Engineer: The target is an IDEAL domain-containing protein from Bacilli: MGNLIVADQKGIQFQCLSHGYKKENLVCHSLFLKQGELLTITNRKKYIVNVGWFILIQTNNNIEEFVFVEELEEALNNEQIMDEIDCMLKISSISYYLDQSLVSRNKEEFLKFSALRNELAFLYEQLSGKVLIES

The starting binder is a nanobody: EVQLVESGGGLVQPGGSLRLSCAASGFTYFYSYDSWVRQAPGKGLEWIGRIEDDGTISYNPSLKSLVTISRDNSKNTLYLQMNSLRAEDTATYYCARSEITLQGYRIIWGQGTTVTVSS

A model of the two together, with the target as the first chain:
């Protein structure tokens, strides 16, 4: 079982199934999740002929919605939602560039990457329940 | 169920090269990506990089000059090429798969393969 977190600072919007069972009568609505909200992709799904798979997600606010799978895939690919591995890889990358900004004495980049690292560390702690202590 | 098996570890001299493999078995229903992660003795996990279903590769920049990730889709096998190995690269190397399945979202870990860099 994996937990996912909304990582995009702007949040993310999903198209969710309202009702319908085929392309011609399908009705959807929007669900917005803000940065830091947790979600779980469940084992419940619906297939809509000529449209595709919708999978039920659960949020930490007990919202359950059938979301179009392609939107979930895109969100993971674009790092709009992240798992624990994604967070750790991104934190490692930001930490590297933070260190490089000190070597180059670039104050603007230092402040930028420091803020990003703090933000990601917070998201990692919310997702994993662990405090980030590395080195 | 998907299973991952790493191989290719062993003893290598400093300055040497090694290619690790991660063979995947089982069915991937939806989008997935794979990662390489290592753990030196007595240390925490260190992420090496990931490869997405579309072939996009992202690296830990501190390791980018040392490693290359690739995949052979015909063999369902992920590779980690390591060059100019040093003693500090001694670790257990894991592959992991992150995927959306009909049973939910899963992160699947292999058992690991050990690389020892020693003269």
């Amino acid at each position: 079982m994996g937990n996912l977190i909304v990582a995009d600072q702007k949040g993310i919007q999903f198209q969710c199934l309202s009702h319908g069972y085929k392309k011609e009568n399908l009705v959807c609505h929007s669900l917005f999740l803000k940065q830091g909200e947790l979600l779980t992709i469940t084992n419940r799904k619906k297939y809509i002929v000529n449209v595709g798979w919708f999978i039920l997600i659960q949020t930490n606010n007990n919202i359950e919605e059938f979301v179009f799978v392609e939107e979930l895939e895109e969100a993971l690919n674009n790092e709009q939602i992240m798992d624990e591995i994604d967070c750790m890889l991104k934190i490692s990358s930001i930490s590297y560039y933070l260190d490089q900004s000190l070597v180059s004495r670039n104050k603007e980049e230092f402040l930028k990457f420091s803020a990003l690292r703090n933000e990601l560390a917070f998201l990692y702690e919310q997702l994993s329940g662990k405090v980030l202590i590395e080195s | 169920e998907v299973q991952l098996v790493e191989s290719g570890g062993g003893l290598v001299q400093p300055g040497g090269s090694l290619r690790l493999s991660c063979a995947a078995s089982g069915f991937t229903y939806f989008y997935s990506y794979d990662s390489w992660v290592r753990q030196a003795p007595g240390k925490g996990l260190e992420w090496i990089g990931r490869i997405e279903d579309d072939g996009t590769i992202s690296y830990n920049p501190s390791l980018k000059s040392l490693v290359t990730i690739s995949r052979d889709n015909s063999k369902n096998t992920l590779y980690l090429q390591m060059n100019s190995l040093r003693a500090e690269d001694t670790a257990t190397y894991y592959c992991a798969r992150s995927e959306i399945t009909l049973q939910g979202y899963r992160i699947i870990w292999g058992q690991g393969t050990t690389v020892t860099v020693s003269s």

Where do they meet?

Analyst: On a largely helical site. Target I41, W53, I55, V69, L72 and L76 offer hydrophobic surface, target D83 and D86 form an acidic patch, and target I85, M88 and L89 meet the nanobody's framework. Numbering is sequential along each chain, with no antibody scheme. All structures and outcomes here are computed rather than measured.

Engineer: Each trial alters the running best, initially the starting binder. Is Y105N bad news for binding?

Analyst: Yes, it is predicted to be bad news. In CDR3, Y105 lies against target L4, I41, L76 and D83, hydrogen-bonds to D83 and pairs backbones with I41. With asparagine, no reliable pose emerges, perhaps because it is too small to cover that surface.

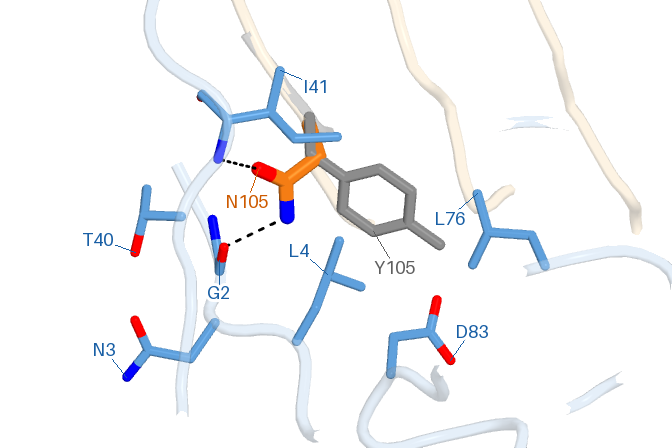
Y105N beside target L4, I41, L76 and D83, with the old side chain gray, the new one orange and target residues blue. Each close-up shows one of several predicted models, with close polar atoms joined by dashes; only those that persist from model to model count as bonds in the text.

Engineer: Does Y31P+Y33G+S35Y+G104I make a better binder?

Analyst: No, a far worse one is predicted, with no dependable placement. In CDR1, Y33 normally hydrogen-bonds to target D83 and D86, while binder Y31, S35 and G104 only graze the target. Lost bonds, crowding or altered loop shape could each matter, and this trial cannot separate them.

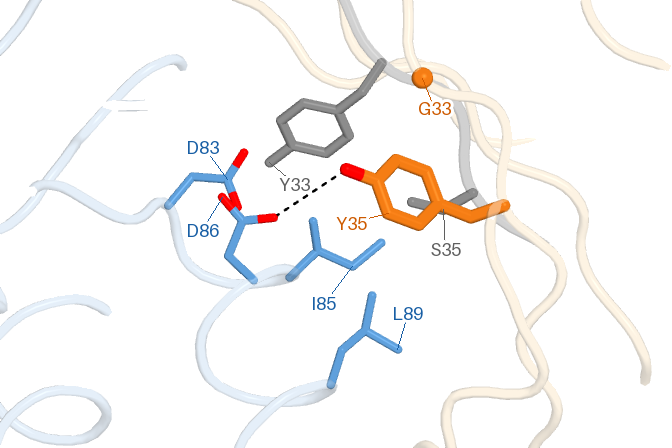
Y33G and S35Y near target D83, I85, D86 and L89.

Engineer: Should I expect Y105A to boost binding?

Analyst: No, expect a steep decline. Alanine has neither the ring that covers target L4, I41 and L76 nor a hydroxyl for target D83, and the pose becomes uncertain. This suggests the tyrosine is an anchor.

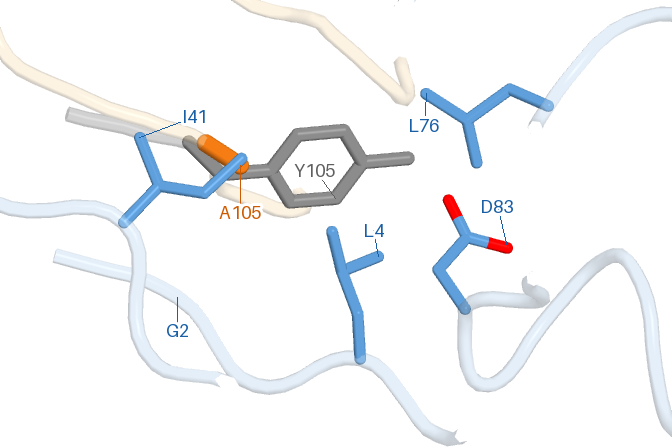
Y105A beside target L4, I41, L76 and D83.

Engineer: How does I100Y affect recognition of the target?

Analyst: Predicted recognition suffers badly. In CDR3, I100 nestles among target I41, L72, E73 and L76. With tyrosine the binder finds no convincing position, plausibly because a bulky ring with a polar tip fits this mostly hydrophobic spot poorly.

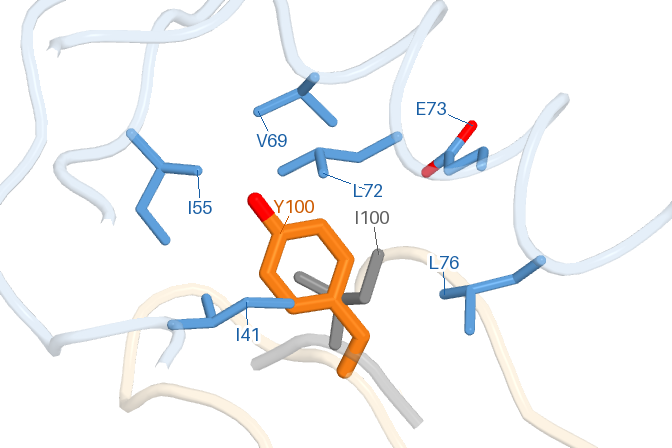
I100Y among target I41, L72, E73 and L76.

Engineer: Choose one label for S58P: beneficial, detrimental or neutral.

Analyst: Neutral, by prediction. In CDR2, S58 has no lasting contact, and proline only brushes target L89. Binder Y31 gains packing against target L76, but the starting design remains the running best.

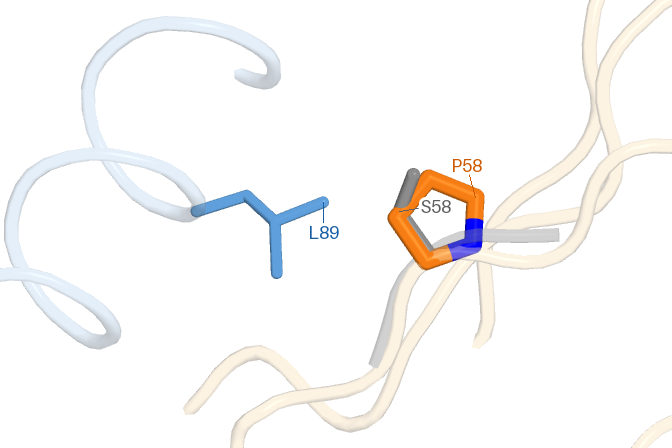
S58P near target L89.

Engineer: Is G104S bad news for binding?

Analyst: Yes, very bad news in the predictions. G104 in CDR3 only skims target I41, T42 and N43, yet serine leaves the pose unresolved. Those contacts don't explain it; the loop may need glycine's backbone freedom or small size.

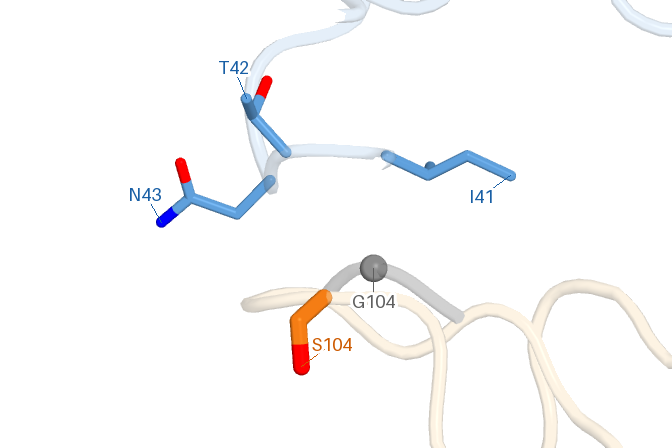
G104S beside target I41, T42 and N43.

Engineer: Does Y33K make a better binder?

Analyst: Yes, a far better one is predicted, and it becomes the running best. Tyrosine's hydrogen bonds to target D83 and D86 give way to a salt bridge with D86, so positive charge appears to suit the acidic patch. Binder Y31 also gains packing against target L76 and N77, and binder S62 against target Y96, while binder I100 loses target L72.

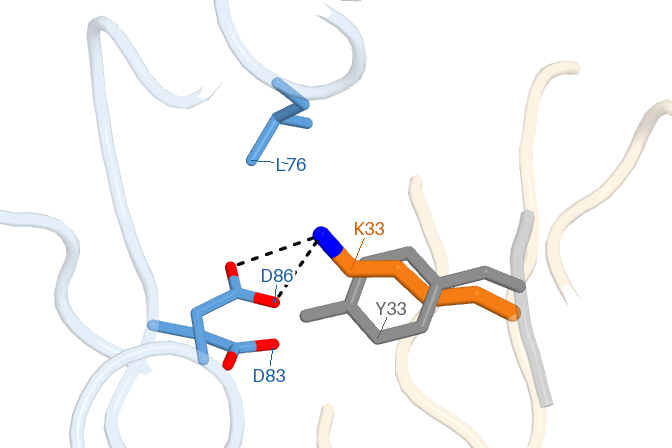
Y33K near target L76, D83 and D86.

Engineer: Should I expect S98T to boost binding?

Analyst: No, expect a large decline. S98 in CDR3 hydrogen-bonds to target D83, whereas threonine merely grazes target D83 and I85. Binder Y105 also loses its backbone bond with target I41. The extra methyl may displace the hydroxyl and nudge the loop.

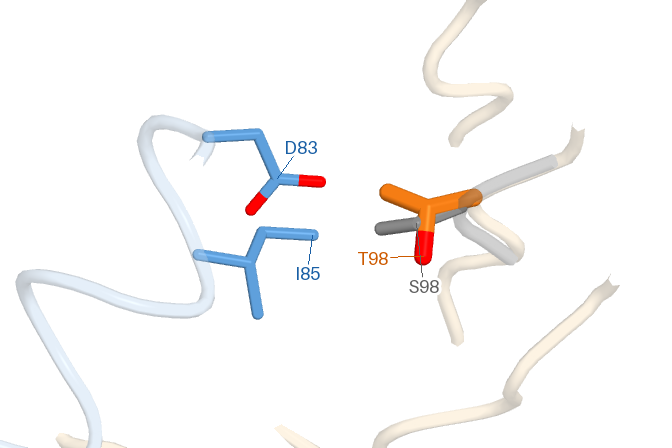
S98T beside target D83 and I85.

Engineer: What does S35R do to recognition?

Analyst: Predicted recognition looks essentially the same, so the swap is not kept. S35 in CDR1 scarcely reaches target I85. Arginine forms salt bridges with target D83 and D86 and rests against target I85 and L89. Those gains bring no clear benefit, possibly because binder K33 and R50 already serve the acidic patch.

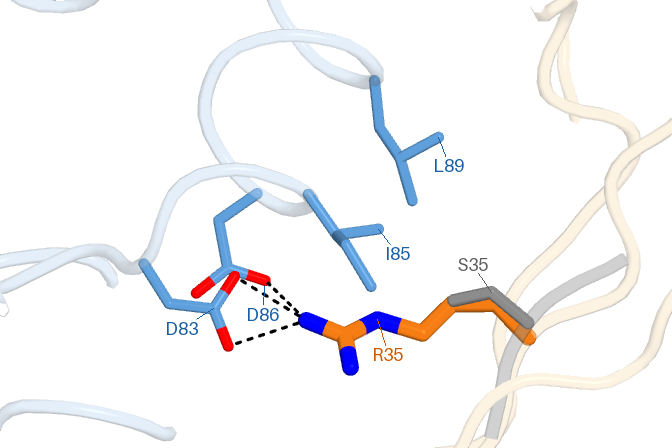
S35R among target D83, I85, D86 and L89.

Engineer: Is K33R beneficial, detrimental or neutral?

Analyst: Neutral, as modelled. Arginine keeps the salt bridge to target D86, adds one to target D83 and leans on target L76, which binder Y105 stops packing against. Either positive side chain seems to serve, and lysine stays.

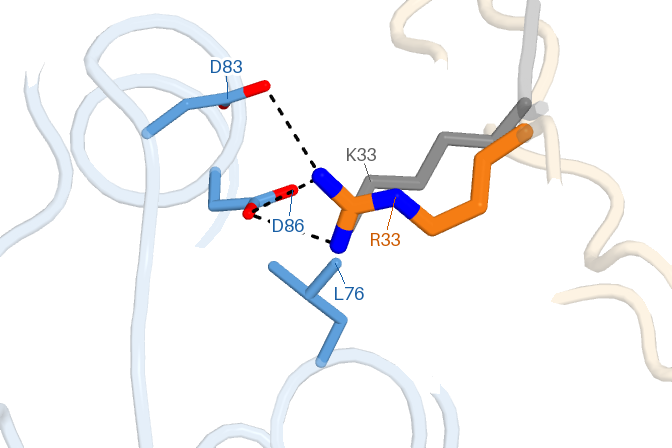
K33R near target L76, D83 and D86.

Engineer: Is F30P+Y31F+L102R+Y105D bad news for binding?

Analyst: Yes, predicted binding weakens. None of the new residues holds a contact. That sacrifices F30's packing against target W53, I55 and V69, Y31's hold on target E73, L76 and N77, L102's contact with target K45, and the Y105 anchor. The pose shifts and binder K33 loses its salt bridge, though binder R106 gains one with target D83. No single swap can take the blame.

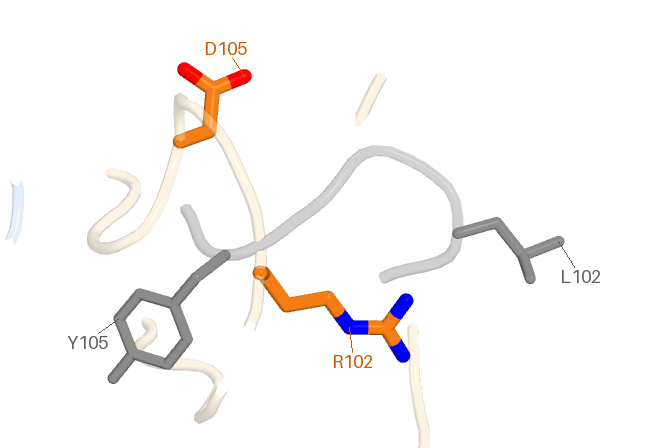
Y105D and L102R, with the old binder laid onto the new pose and no target residue close enough to draw.

Engineer: Does I100L make a better binder?

Analyst: Yes, in the predictions it does, and it joins K33 in the running best. Both isomers contact target I41 and L76. Elsewhere, binder F30 gains target E73 and binder L102 gains target W53, while binder Y31 loses target E73 and its hydrogen bond to target N77. Leucine's different branching may let the loops settle better.

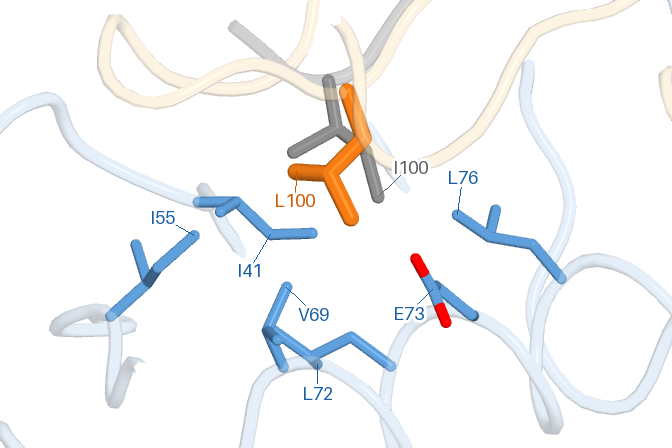
I100L among target I41, L72, E73 and L76.

Engineer: Should I expect Y31M to boost binding?

Analyst: No, expect no change. Methionine keeps tyrosine's contact with target L76 but drops target N77. Binder K33 gains a hydrogen bond to the backbone of target L76, and binder L100 reaches target E73, which may compensate. Tyrosine stays.

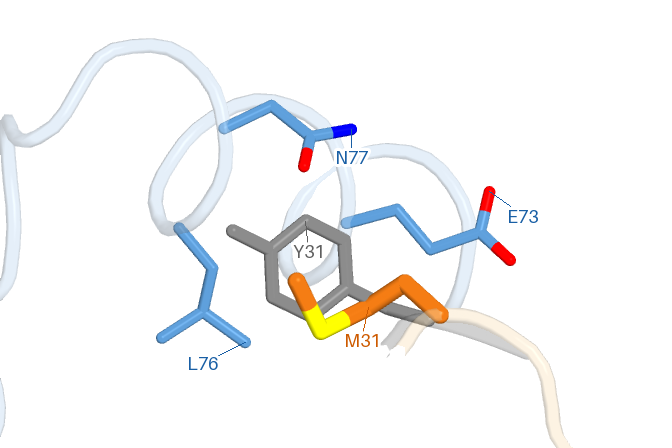
Y31M beside target E73, L76 and N77.

Engineer: How does L100W affect recognition?

Analyst: Predicted recognition suffers. Tryptophan retains leucine's contacts with target I41 and L76 and adds target I55, V69, L72 and E73, so contacts alone don't explain the decline. Together with I100Y, it suggests that large rings crowd this spot.

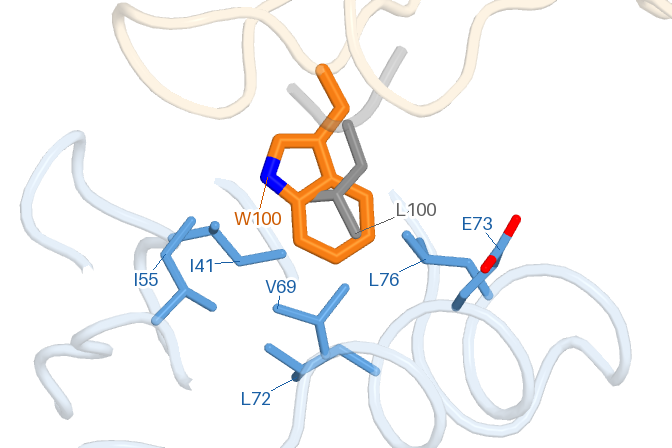
L100W among target I41, I55, V69, L72, E73 and L76.

Engineer: Which label fits Y105I: beneficial, detrimental or neutral?

Analyst: Strongly detrimental, by prediction. Isoleucine touches target N3, L4 and I41, but loses target L76 and D83 along with tyrosine's hydrogen bonds. Hydrophobicity alone seems insufficient without tyrosine's reach and polar tip.

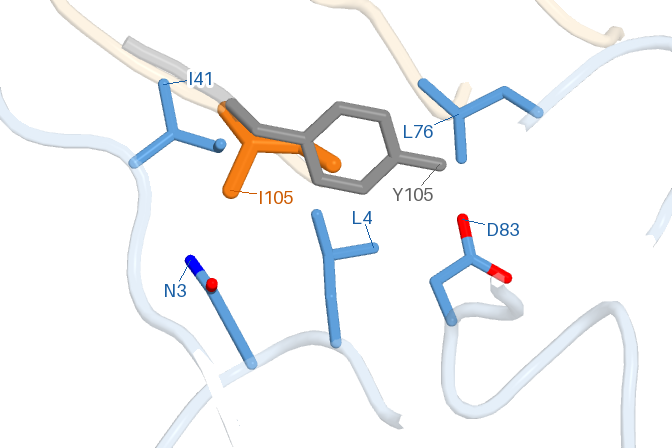
Y105I beside target N3, L4, I41, L76 and D83.

Engineer: Is Q103H bad news for binding?

Analyst: No, the prediction is neither good nor bad, and glutamine stays. Q103 in CDR3 skims target T42, N43 and K45, and histidine skims the first two. Little seems to depend on this peripheral position.

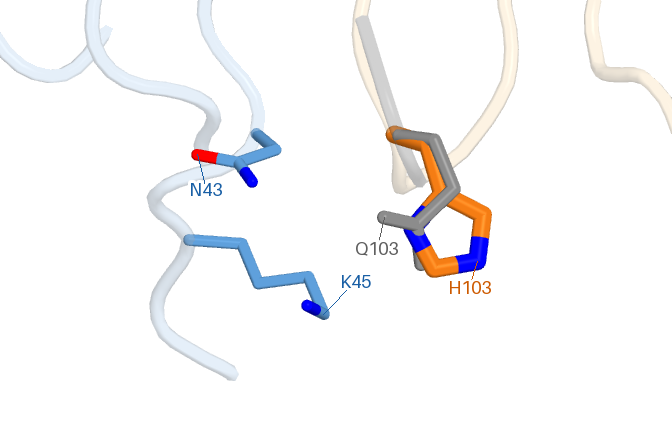
Q103H near target N43 and K45.

Engineer: Does S58R make a better binder?

Analyst: No, it is predicted to be no different, and serine stays. Serine here just brushes target L89, and arginine finds no stable partner. Extra positive charge apparently does little at this position.

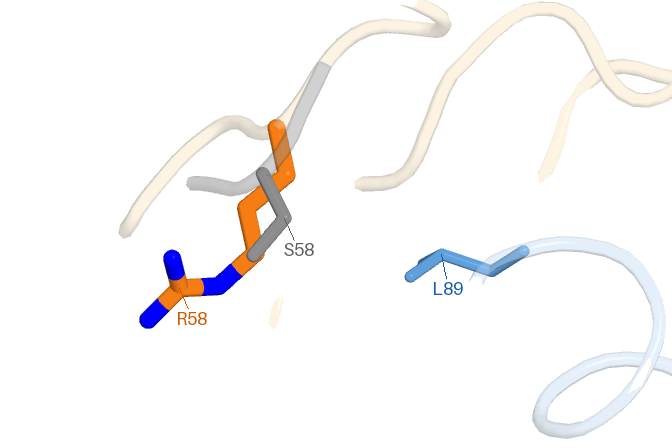
S58R near target L89.

Engineer: Should I expect F30W+E52K+L102E+Q103E to boost binding?

Analyst: Yes, a boost is predicted, and this becomes the running best. In CDR2, E52 hardly reaches target N77, whereas K52 hydrogen-bonds to its backbone and lies against target N77 and E79. That charge reversal may suit the acidic neighbourhood.

Binder W30 keeps target W53, I55 and V69 but loses E73, binder E102 keeps target K45 but loses W53, and binder E103 stays peripheral. Binder Y31 and K33 gain hydrogen bonds to target N77 and the L76 backbone, respectively. Binder R50 loses a salt bridge to target E79, and binder Y105 loses its backbone bond to target I41, which therefore seems dispensable. The credit belongs to the swaps as a group.

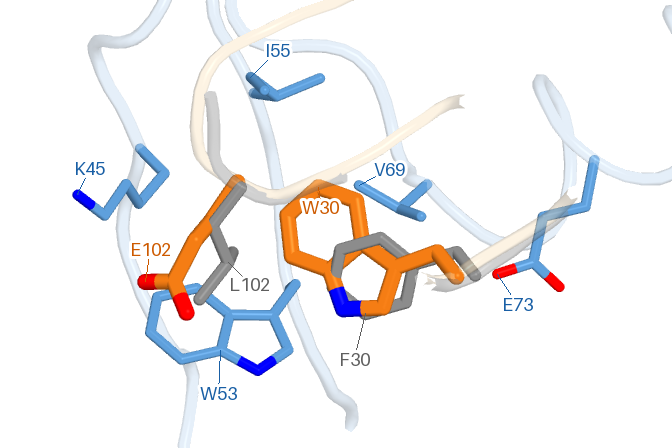
F30W and L102E near target K45, W53, I55, V69 and E73.

Engineer: Which design is best overall?

Analyst: The one carrying F30W+Y33K+E52K+I100L+L102E+Q103E. Its interface is confidently modelled, and it is predicted to bind far better than the start: EVQLVESGGGLVQPGGSLRLSCAASGFTYWYSKDSWVRQAPGKGLEWIGRIKDDGTISYNPSLKSLVTISRDNSKNTLYLQMNSLRAEDTATYYCARSELTEEGYRIIWGQGTTVTVSS

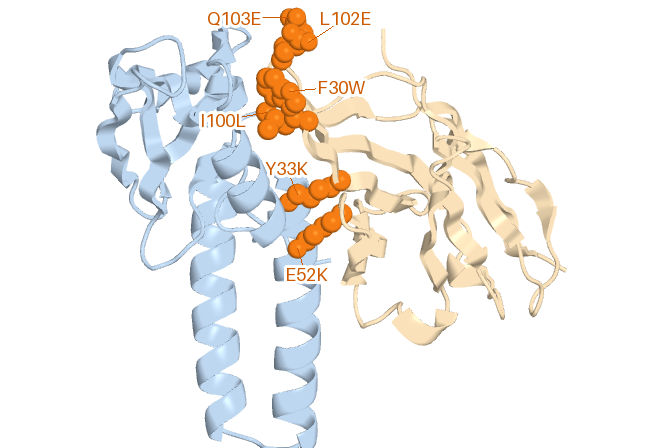
The final complex, with the target pale blue, the binder pale orange and side chains that differ from the start as orange spheres.

Engineer: What does this target want from a binder?

Analyst: The predictions favor well-fitted hydrophobic contacts beside positive charge. In CDR3, they favor tyrosine at 105 spanning target L4, I41, L76 and D83, leucine at 100 against target I41 and L76, serine at 98 bonding to target D83, and glycine at 104. Lysine or arginine at binder 33 joins R50 in facing the target's acidic patch.

In the best design, an aromatic at binder 30 covers target W53, I55 and V69, and binder K52 meets target N77 and E79, though neither is tested alone. Framework W47, W109 and P61, never varied, cover the target's helical surface from I85 to Y97.

Binder positions 31, 58 and 103 tolerate the single swaps tried. The predictions argue against large rings at 100, smaller replacements for Y105, and even slight added bulk at 98 or 104. Nor do they reward extra contacts for their own sake, as arginine at 35 and tryptophan at 100 show.